Engineer: The target is the GGDEF domain of the Pseudomonas aeruginosa cyclic di-GMP phosphodiesterase NbdA: KGLAVMFLDLDHFKRINDSLGHDSGDQLLKIVSERIRSVLRDSDVVARFAGDEFCVLADLTQDHEAHILSQRLMQKMKEPIALDGRTLVMTASVGVSLYPNDGEQCEELLKNAGLALHQSKACGRNNAQFFSR

The starting design is a 92-residue minibinder: SRAEALERFLRISEVYLALLRAARERAERTGASKVKFPRKFEPIKPHDPDGGEGLDPDDGEYPPATLDFRIEEAEEAYEAIRRMVEAELASQ

Predicted starting complex, target first:
Amino acid sequence: KGLAVMFLDLDHFKRINDSLGHDSGDQLLKIVSERIRSVLRDSDVVARFAGDEFCVLADLTQDHEAHILSQRLMQKMKEPIALDGRTLVMTASVGVSLYPNDGEQCEELLKNAGLALHQSKACGRNNAQFFSR
Amino acid sequence: SRAEALERFLRISEVYLALLRAARERAERTGASKVKFPRKFEPIKPHDPDGGEGLDPDDGEYPPATLDFRIEEAEEAYEAIRRMVEAELASQ
């Protein structure tokens, strides 16, 4: 039985948030949180660990489920958001690590998902990267 | 083991929730008009040179009322992880 650890980061959130103000930025993050939860099963976890960073823990019965989930998350984030009389469209970058192949300890899984997220951003954002050595 | 990894995630979530609650209580006690959200991970995003010197730019100062929403989110995450841990232990 596997586990996917994913970091999801909103592309260019700082720039968008600066244009909206913190009250609207928090409302945007609430909308994003609900979108992530809507893609997940009841047994899966989404948590916000810092401003615009989300961590997902998802059970895997088959390894390919992580790829499908990451794509569903990315597509859901592209849906337009109506906020303060505007329509916002944004994308997300996703980094994924898989228990046990990418680590058997929480800290290792988090580190490796973070490395994959960094690779996603380095490759142009708006994509999902799986950890690889 | 999978159970050990999940239990560690639960502990991290618990610590973060406690930090948010402490920040909220401190803001109420002191009358502060702005708060910073605590960072909870020691691992900084790799190759982020500004991250190693201090706060993530997205950890700016916010009105204390925003902590109420963040606490609610952290409570939901904690309970979801707790259920995942309990299900894992029951399957052993």
């Amino acid at each position: 039985k596997g586990l996917a650890v994913m970091f999801l980061d909103l592309d260019h959130f700082k720039r968008i948030n600066d244009s909206l103000g913190h009250d609207s930025g928090d409302q945007l993050l609430k909308i994003v949180s609900e979108r992530i939860r809507s893609v997940l099963r009841d047994s899966d976890v989404v948590a916000r660990f810092a401003g615009d960073e989300f961590c997902v823990l998802a059970d895997l019965t088959q390894d390919h489920e992580a790829h499908i989930l990451s794509q569903r998350l990315m597509q859901k984030m592209k849906e337009p958001i109506a906020l303060d009389g505007r329509t916002l469209v944004m994308t997300a970058s996703v980094g994924v690590s898989l228990y046990p192949n990418d680590g058997e300890q929480c800290e290792e899984l988090l580190k490796n998902a973070g490395l994959a997220l960094h690779q996603s951003k380095a490759c142009g954002r708006n994509n999902a990267q799986f950890f690889s050595r | 083991s999978r159970a050990e990894a999940l239990e560690r995630f639960l502990r991290i979530s618990e610590v973060y929730l406690a930090l948010l609650r402490a920040a909220r209580e401190r803001a109420e006690r002191t009358g502060a008009s702005k708060v910073k959200f605590p960072r909870k991970f020691e691992p900084i995003k790799p190759h982020d040179p500004d991250g190693g010197e201090g706060l993530d730019p997205d950890d700016g100062e916010y009105p204390p009322a925003t902590l109420d929403f963040r606490i609610e989110e952290a409570e939901e995450a904690y309970e979801a992880i707790r259920r995942m841990v309990e299900a894992e232990l029951a399957s052993q």

Where does it sit?

Analyst: Binder helix 1 lies against target Leu3, Val5, Phe49, Leu57 and Leu110. Helix 2 runs past target Asp26, Lys30, Arg37, Val45 and Arg48, and loops add further contacts. All structures and outcomes here are computed, not measured.

Engineer: How does the binder edit Phe9Leu affect the bound state?

Analyst: It is predicted to be greatly destabilised. Phe9, in helix 1, nestles among target Val5, Leu57, Cys106 and Leu110. The mutant has no reliable pose, but leucine is probably too small for this hydrophobic patch.

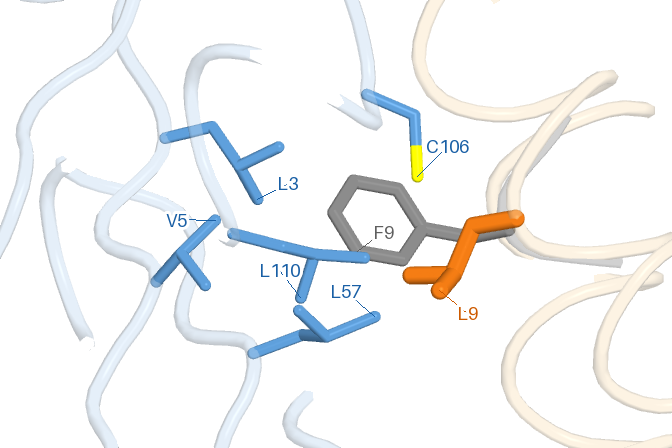
Phe9Leu near target Val5, Leu57 and Leu110, with the old side chain gray, the new orange and target residues blue. In every panel, a dashed line is a polar contact in that particular model; the discussion ignores those that don't recur across predictions.

Engineer: Would Arg2Tyr be preferred over the running best?

Analyst: No, the starting design is predicted to bind better. Arg2, in helix 1, forms a salt bridge with target Asp59 and a hydrogen bond to the target's Gly2 backbone. Tyrosine's placement is uncertain, but a neutral ring cannot keep that charge pair.

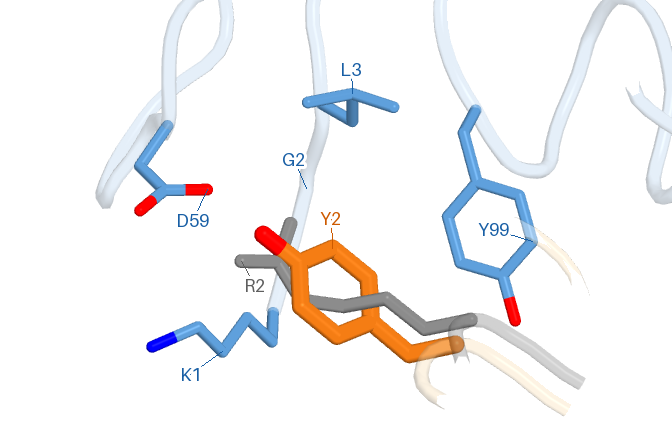
Arg2Tyr near target Gly2, Asp59 and Tyr99.

Engineer: Leu6Trp/Ala80Phe would impair recognition. True?

Analyst: True, severely, in the prediction. Leu6 in helix 1 touches target Leu3, and Ala80 in helix 2 touches target Val45. The mutant cannot be placed with confidence. Either ring might crowd the interface.

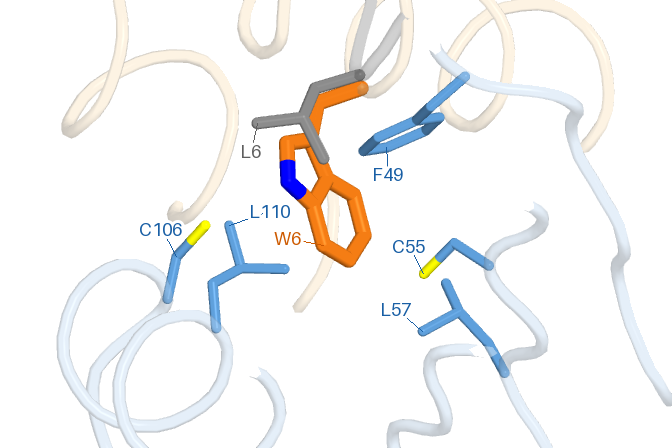
Leu6Trp, with the old binder laid onto the new pose, near target Phe49, Leu57 and Leu110.

Engineer: Does Phe69Gln improve on the running best?

Analyst: No, predicted binding is on a par. In helix 2, glutamine keeps phenylalanine's contact with target Lys30 and adds a hydrogen bond to the target's Asp26 backbone. The pose shifts, trading contacts elsewhere, so the ring seems dispensable. Phe69 stays.

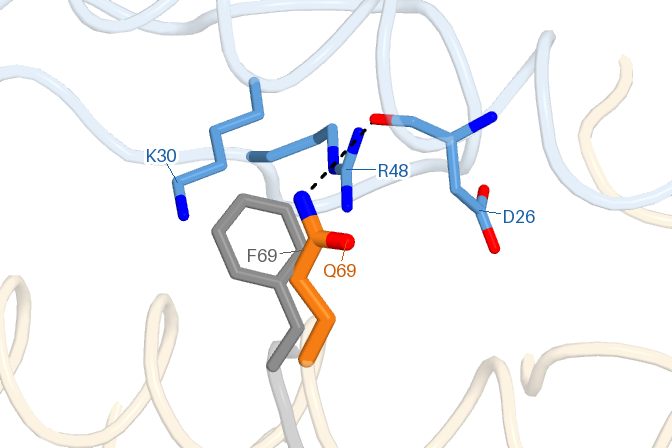
Phe69Gln near target Asp26 and Lys30.

Engineer: Is Ala5Trp a gain-of-binding mutant?

Analyst: No, it is expected to lose binding. Ala5, in helix 1, only grazes target Glu104 and Cys106. Tryptophan yields no dependable pose, perhaps because there is little room.

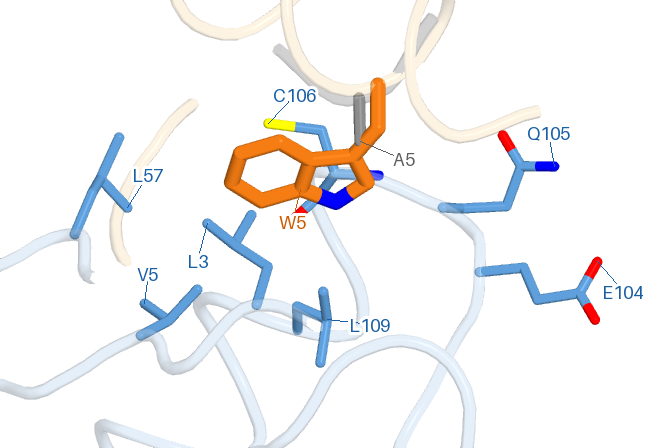
Ala5Trp near target Glu104 and Cys106.

Engineer: Suppose someone swaps in Ala5Tyr. An upgrade?

Analyst: No, a large predicted downgrade. Alanine's light contacts again give way to an uncertain pose. Aromatic bulk seems unwelcome here, though the contacts don't explain why tyrosine fares worse than tryptophan.

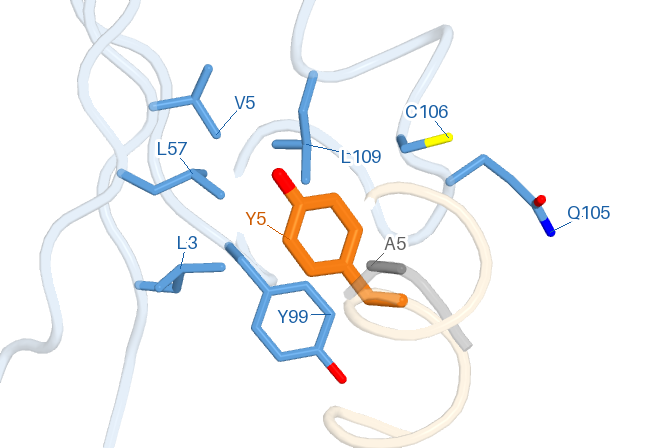
Ala5Tyr near target Tyr99, Gln105 and Cys106.

Engineer: What does Met84Ile do to the bound state?

Analyst: The modelled complex is strongly destabilised. Met84, in helix 2, rests on target Leu57, while isoleucine's contacts cannot be assigned. Its branched, stiffer side chain may lack methionine's reach.

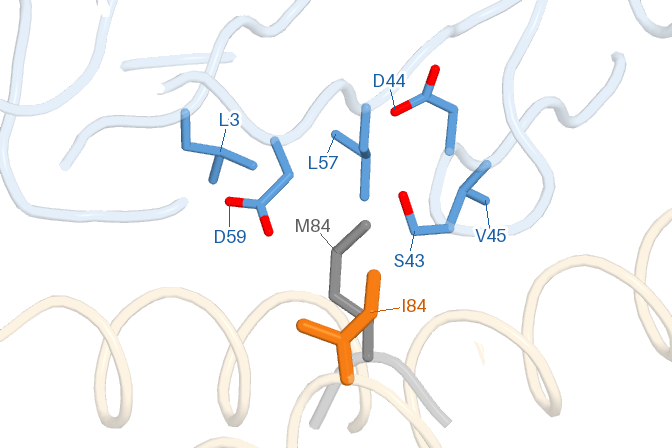
Met84Ile near target Val45 and Leu57.

Engineer: Would Ala80Arg be preferred for engaging the target?

Analyst: Yes, it is predicted to bind better. Arginine keeps alanine's contact with target Val45 and adds a salt bridge and a backbone hydrogen bond with target Asp42. These apparently outweigh repulsion from target Arg37. This becomes the running best.

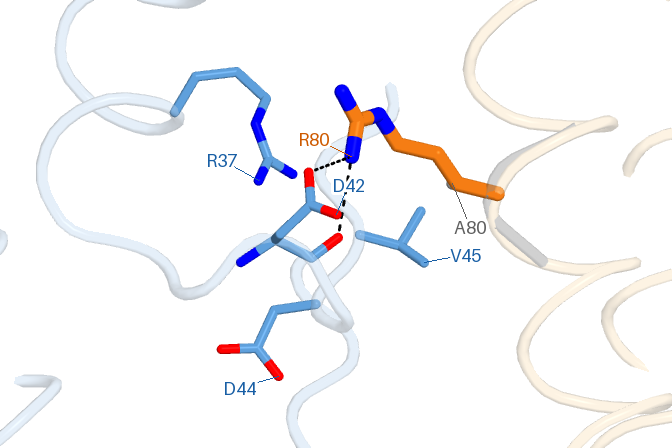
Ala80Arg near target Arg37, Asp42 and Val45.

Engineer: Asp56Thr/Arg80Asp would impair recognition. True?

Analyst: True, predicted recognition falls sharply, with no trustworthy pose. Binder loop residue Asp56 only brushes target Gly51, whereas Arg80 pairs with target Asp42. Setting acid against acid is a plausible cause, though neither edit is isolated.

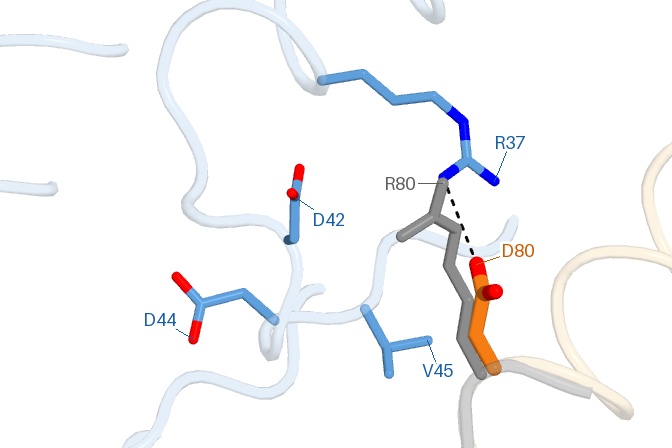
Arg80Asp near target Asp42 and Asp44.

Engineer: Does Glu73Ala bind better than the running best?

Analyst: No, computed binding declines. Glu73, in helix 2, forms a salt bridge with target Arg48. Alanine makes no lasting contact and the pose shifts, suggesting this position needs a side chain that reaches the target.

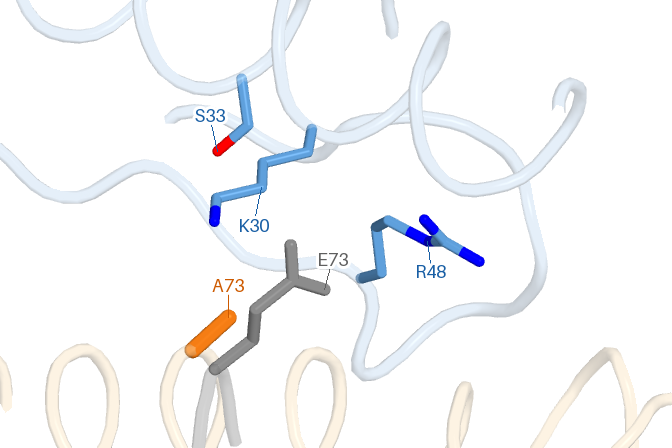
Glu73Ala near target Ser33 and Arg48.

Engineer: Should Arg2Tyr/Tyr16Met count as gaining binding?

Analyst: No, a heavy loss is predicted, and the pose is unresolved. The edits remove both the salt bridge to target Asp59 and the helix 1 ring lying against target Phe49. Arg2Tyr is unfavourable alone in the starting design, so Tyr16Met's share is unclear.

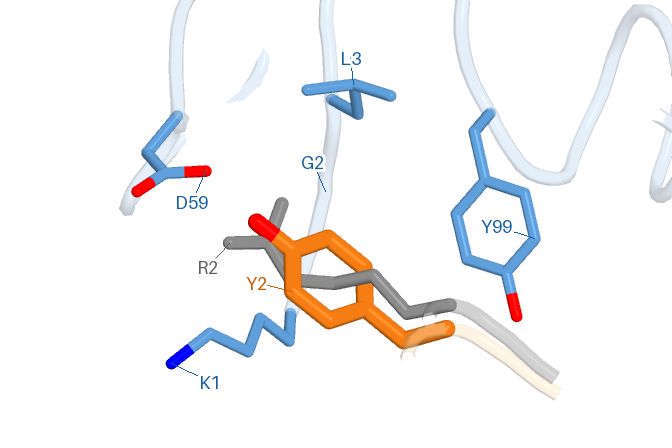
Arg2Tyr near target Lys1, Asp59 and Tyr99.

Engineer: Would swapping in Pro63Lys be an upgrade?

Analyst: Yes, a large predicted upgrade. The loop proline hardly reaches target Asp23, whereas lysine forms a salt bridge with it. That pairing probably helps, although the pose also shifts and removing proline may free the backbone. Lys63 joins Arg80 in the running best.

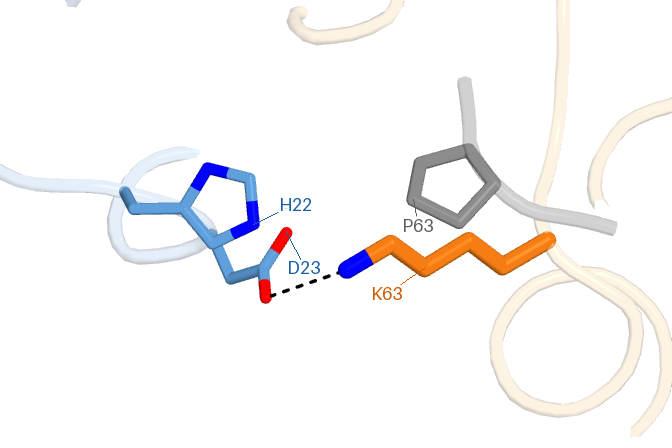
Pro63Lys near target His22 and Asp23.

Engineer: How would you characterise the impact of Arg70Phe/Glu73Met?

Analyst: The bound state is predicted to be stabilised. In helix 2, Phe70 still lies against target Arg48, giving up arginine's backbone hydrogen bond but also its repelling charge. Met73 trades polar bonds with target Ser33 and Arg48 for packing against target Ser33, Val46 and Phe54. Binder Tyr16 also gains a hydrogen bond to target Arg48. Nonpolar packing seems to suit this patch, and both edits carry forward with the credit undivided.

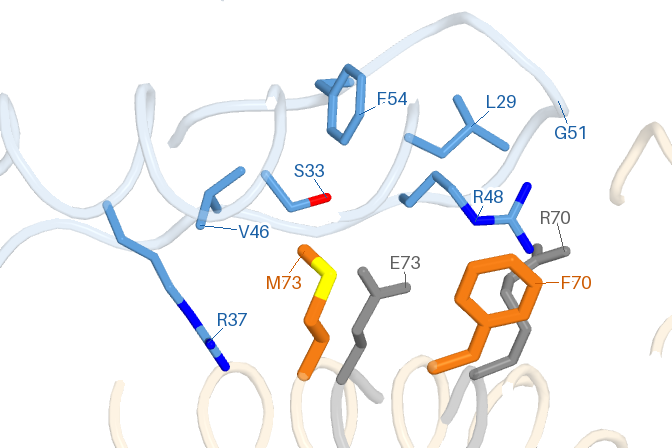
Arg70Phe/Glu73Met near target Ser33, Val46, Arg48 and Phe54.

Engineer: Would Leu55Ile be preferred over the running best?

Analyst: No, neither is predicted to bind better. This loop leucine has no persistent target contact, and isoleucine only skims target Lys14, probably too lightly to matter. Leu55 stays.

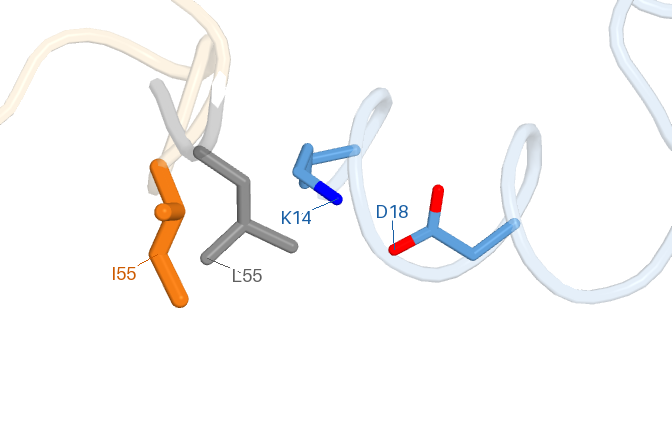
Leu55Ile near target Lys14 and Asp18.

Engineer: Glu53Phe in the binder would impair recognition. True?

Analyst: Not true; modelled recognition stays steady. The loop glutamate scarcely meets target Lys121, and phenylalanine finds no steady partner, so the position appears peripheral. The edit is not kept.

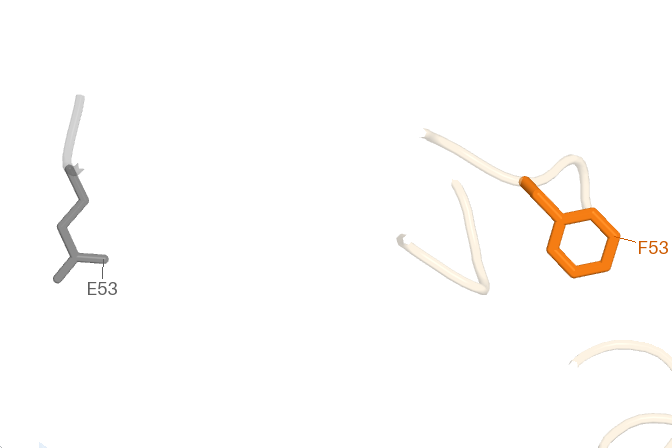
Glu53Phe, with the old binder laid onto the new pose and no target residue close enough to draw.

Engineer: Does Phe70Tyr/Met73Glu improve binding?

Analyst: No, predicted binding declines. Tyr70 adds a hydrogen bond to target Arg48, and Glu73 forms salt bridges with target Arg37 and Arg48, but the packing against target Val46 and Phe54 disappears. The new polar bonds may not repay that loss and the cost of shedding water.

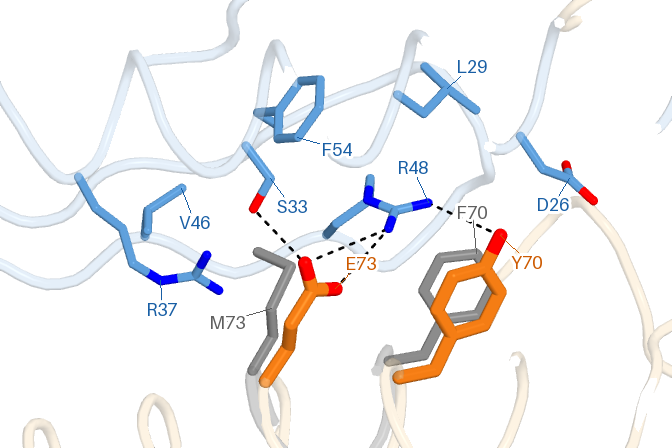
Phe70Tyr/Met73Glu near target Arg37, Val46, Arg48 and Phe54.

Engineer: Is Phe9Val/His47Glu a gain-of-binding mutant?

Analyst: No, it shows a large computed loss. Valine keeps target Cys106 but loses target Val5, Leu57 and Leu110. Binder loop position 47 goes from grazing target His118 to resting on target Lys111. The emptied hydrophobic patch is the likelier cause, given Phe9Leu, though both edits could contribute.

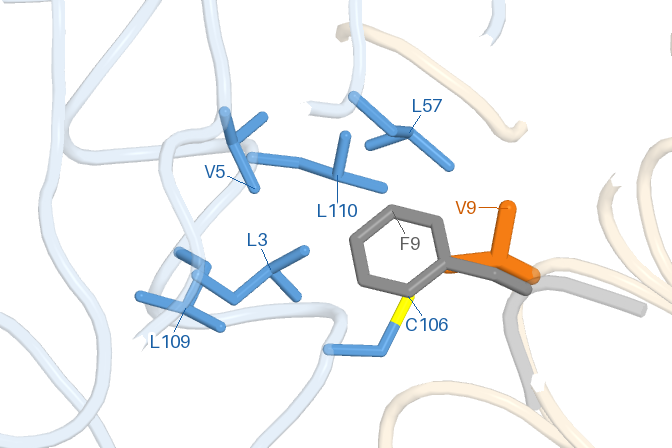
Phe9Val near target Val5, Leu57, Cys106 and Leu110.

Engineer: Suppose someone swaps in Arg2His/Glu72Tyr. An upgrade?

Analyst: No, a steep predicted downgrade. Histidine still touches target Lys1 and Tyr99, but the salt bridge to target Asp59 becomes a hydrogen bond. In helix 2, Tyr72 leans on target Arg37, which glutamate only brushes. The lost charge pair may matter, but the two effects cannot be separated.

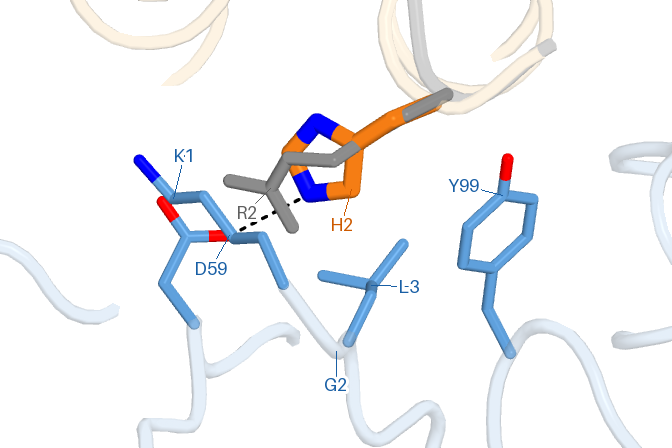
Arg2His near target Lys1, Asp59 and Tyr99.

Engineer: Which design is best overall?

Analyst: The one carrying Pro63Lys/Arg70Phe/Glu73Met/Ala80Arg. It has a confidently modelled interface and is predicted to bind far better than the start: SRAEALERFLRISEVYLALLRAARERAERTGASKVKFPRKFEPIKPHDPDGGEGLDPDDGEYKPATLDFFIEMAEEAYERIRRMVEAELASQ

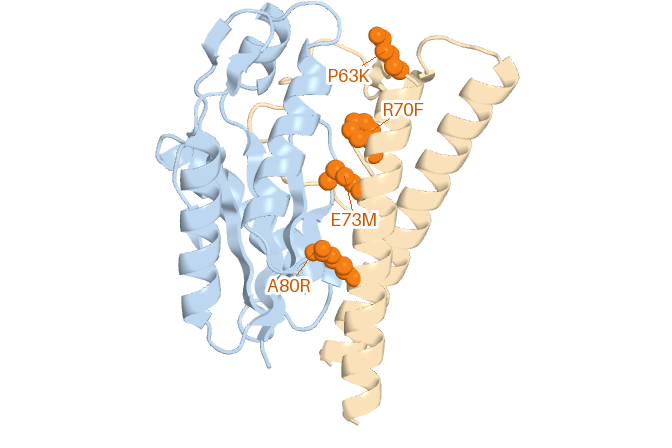
The final complex, with the target pale blue, the binder pale orange and the side chains of Pro63Lys/Arg70Phe/Glu73Met/Ala80Arg as orange spheres.

Engineer: What does this target want from a binder?

Analyst: On helix 1, the predictions favour phenylalanine at 9 for the hydrophobic patch around target Leu57, arginine at 2 for target Asp59, and a small residue at 5. They also favour long, positive side chains at binder positions 63 and 80, facing target Asp23 and the backbone around target Asp42. At 70 and 73, they prefer phenylalanine and methionine together, covering target Arg48, Val46 and Phe54.

They disfavour shrinking binder Phe9, replacing Arg2, aromatics at 5, alanine at 73, isoleucine at 84 and, less certainly, an acid at 80. The edits at binder positions 53, 55 and 69 make little predicted difference.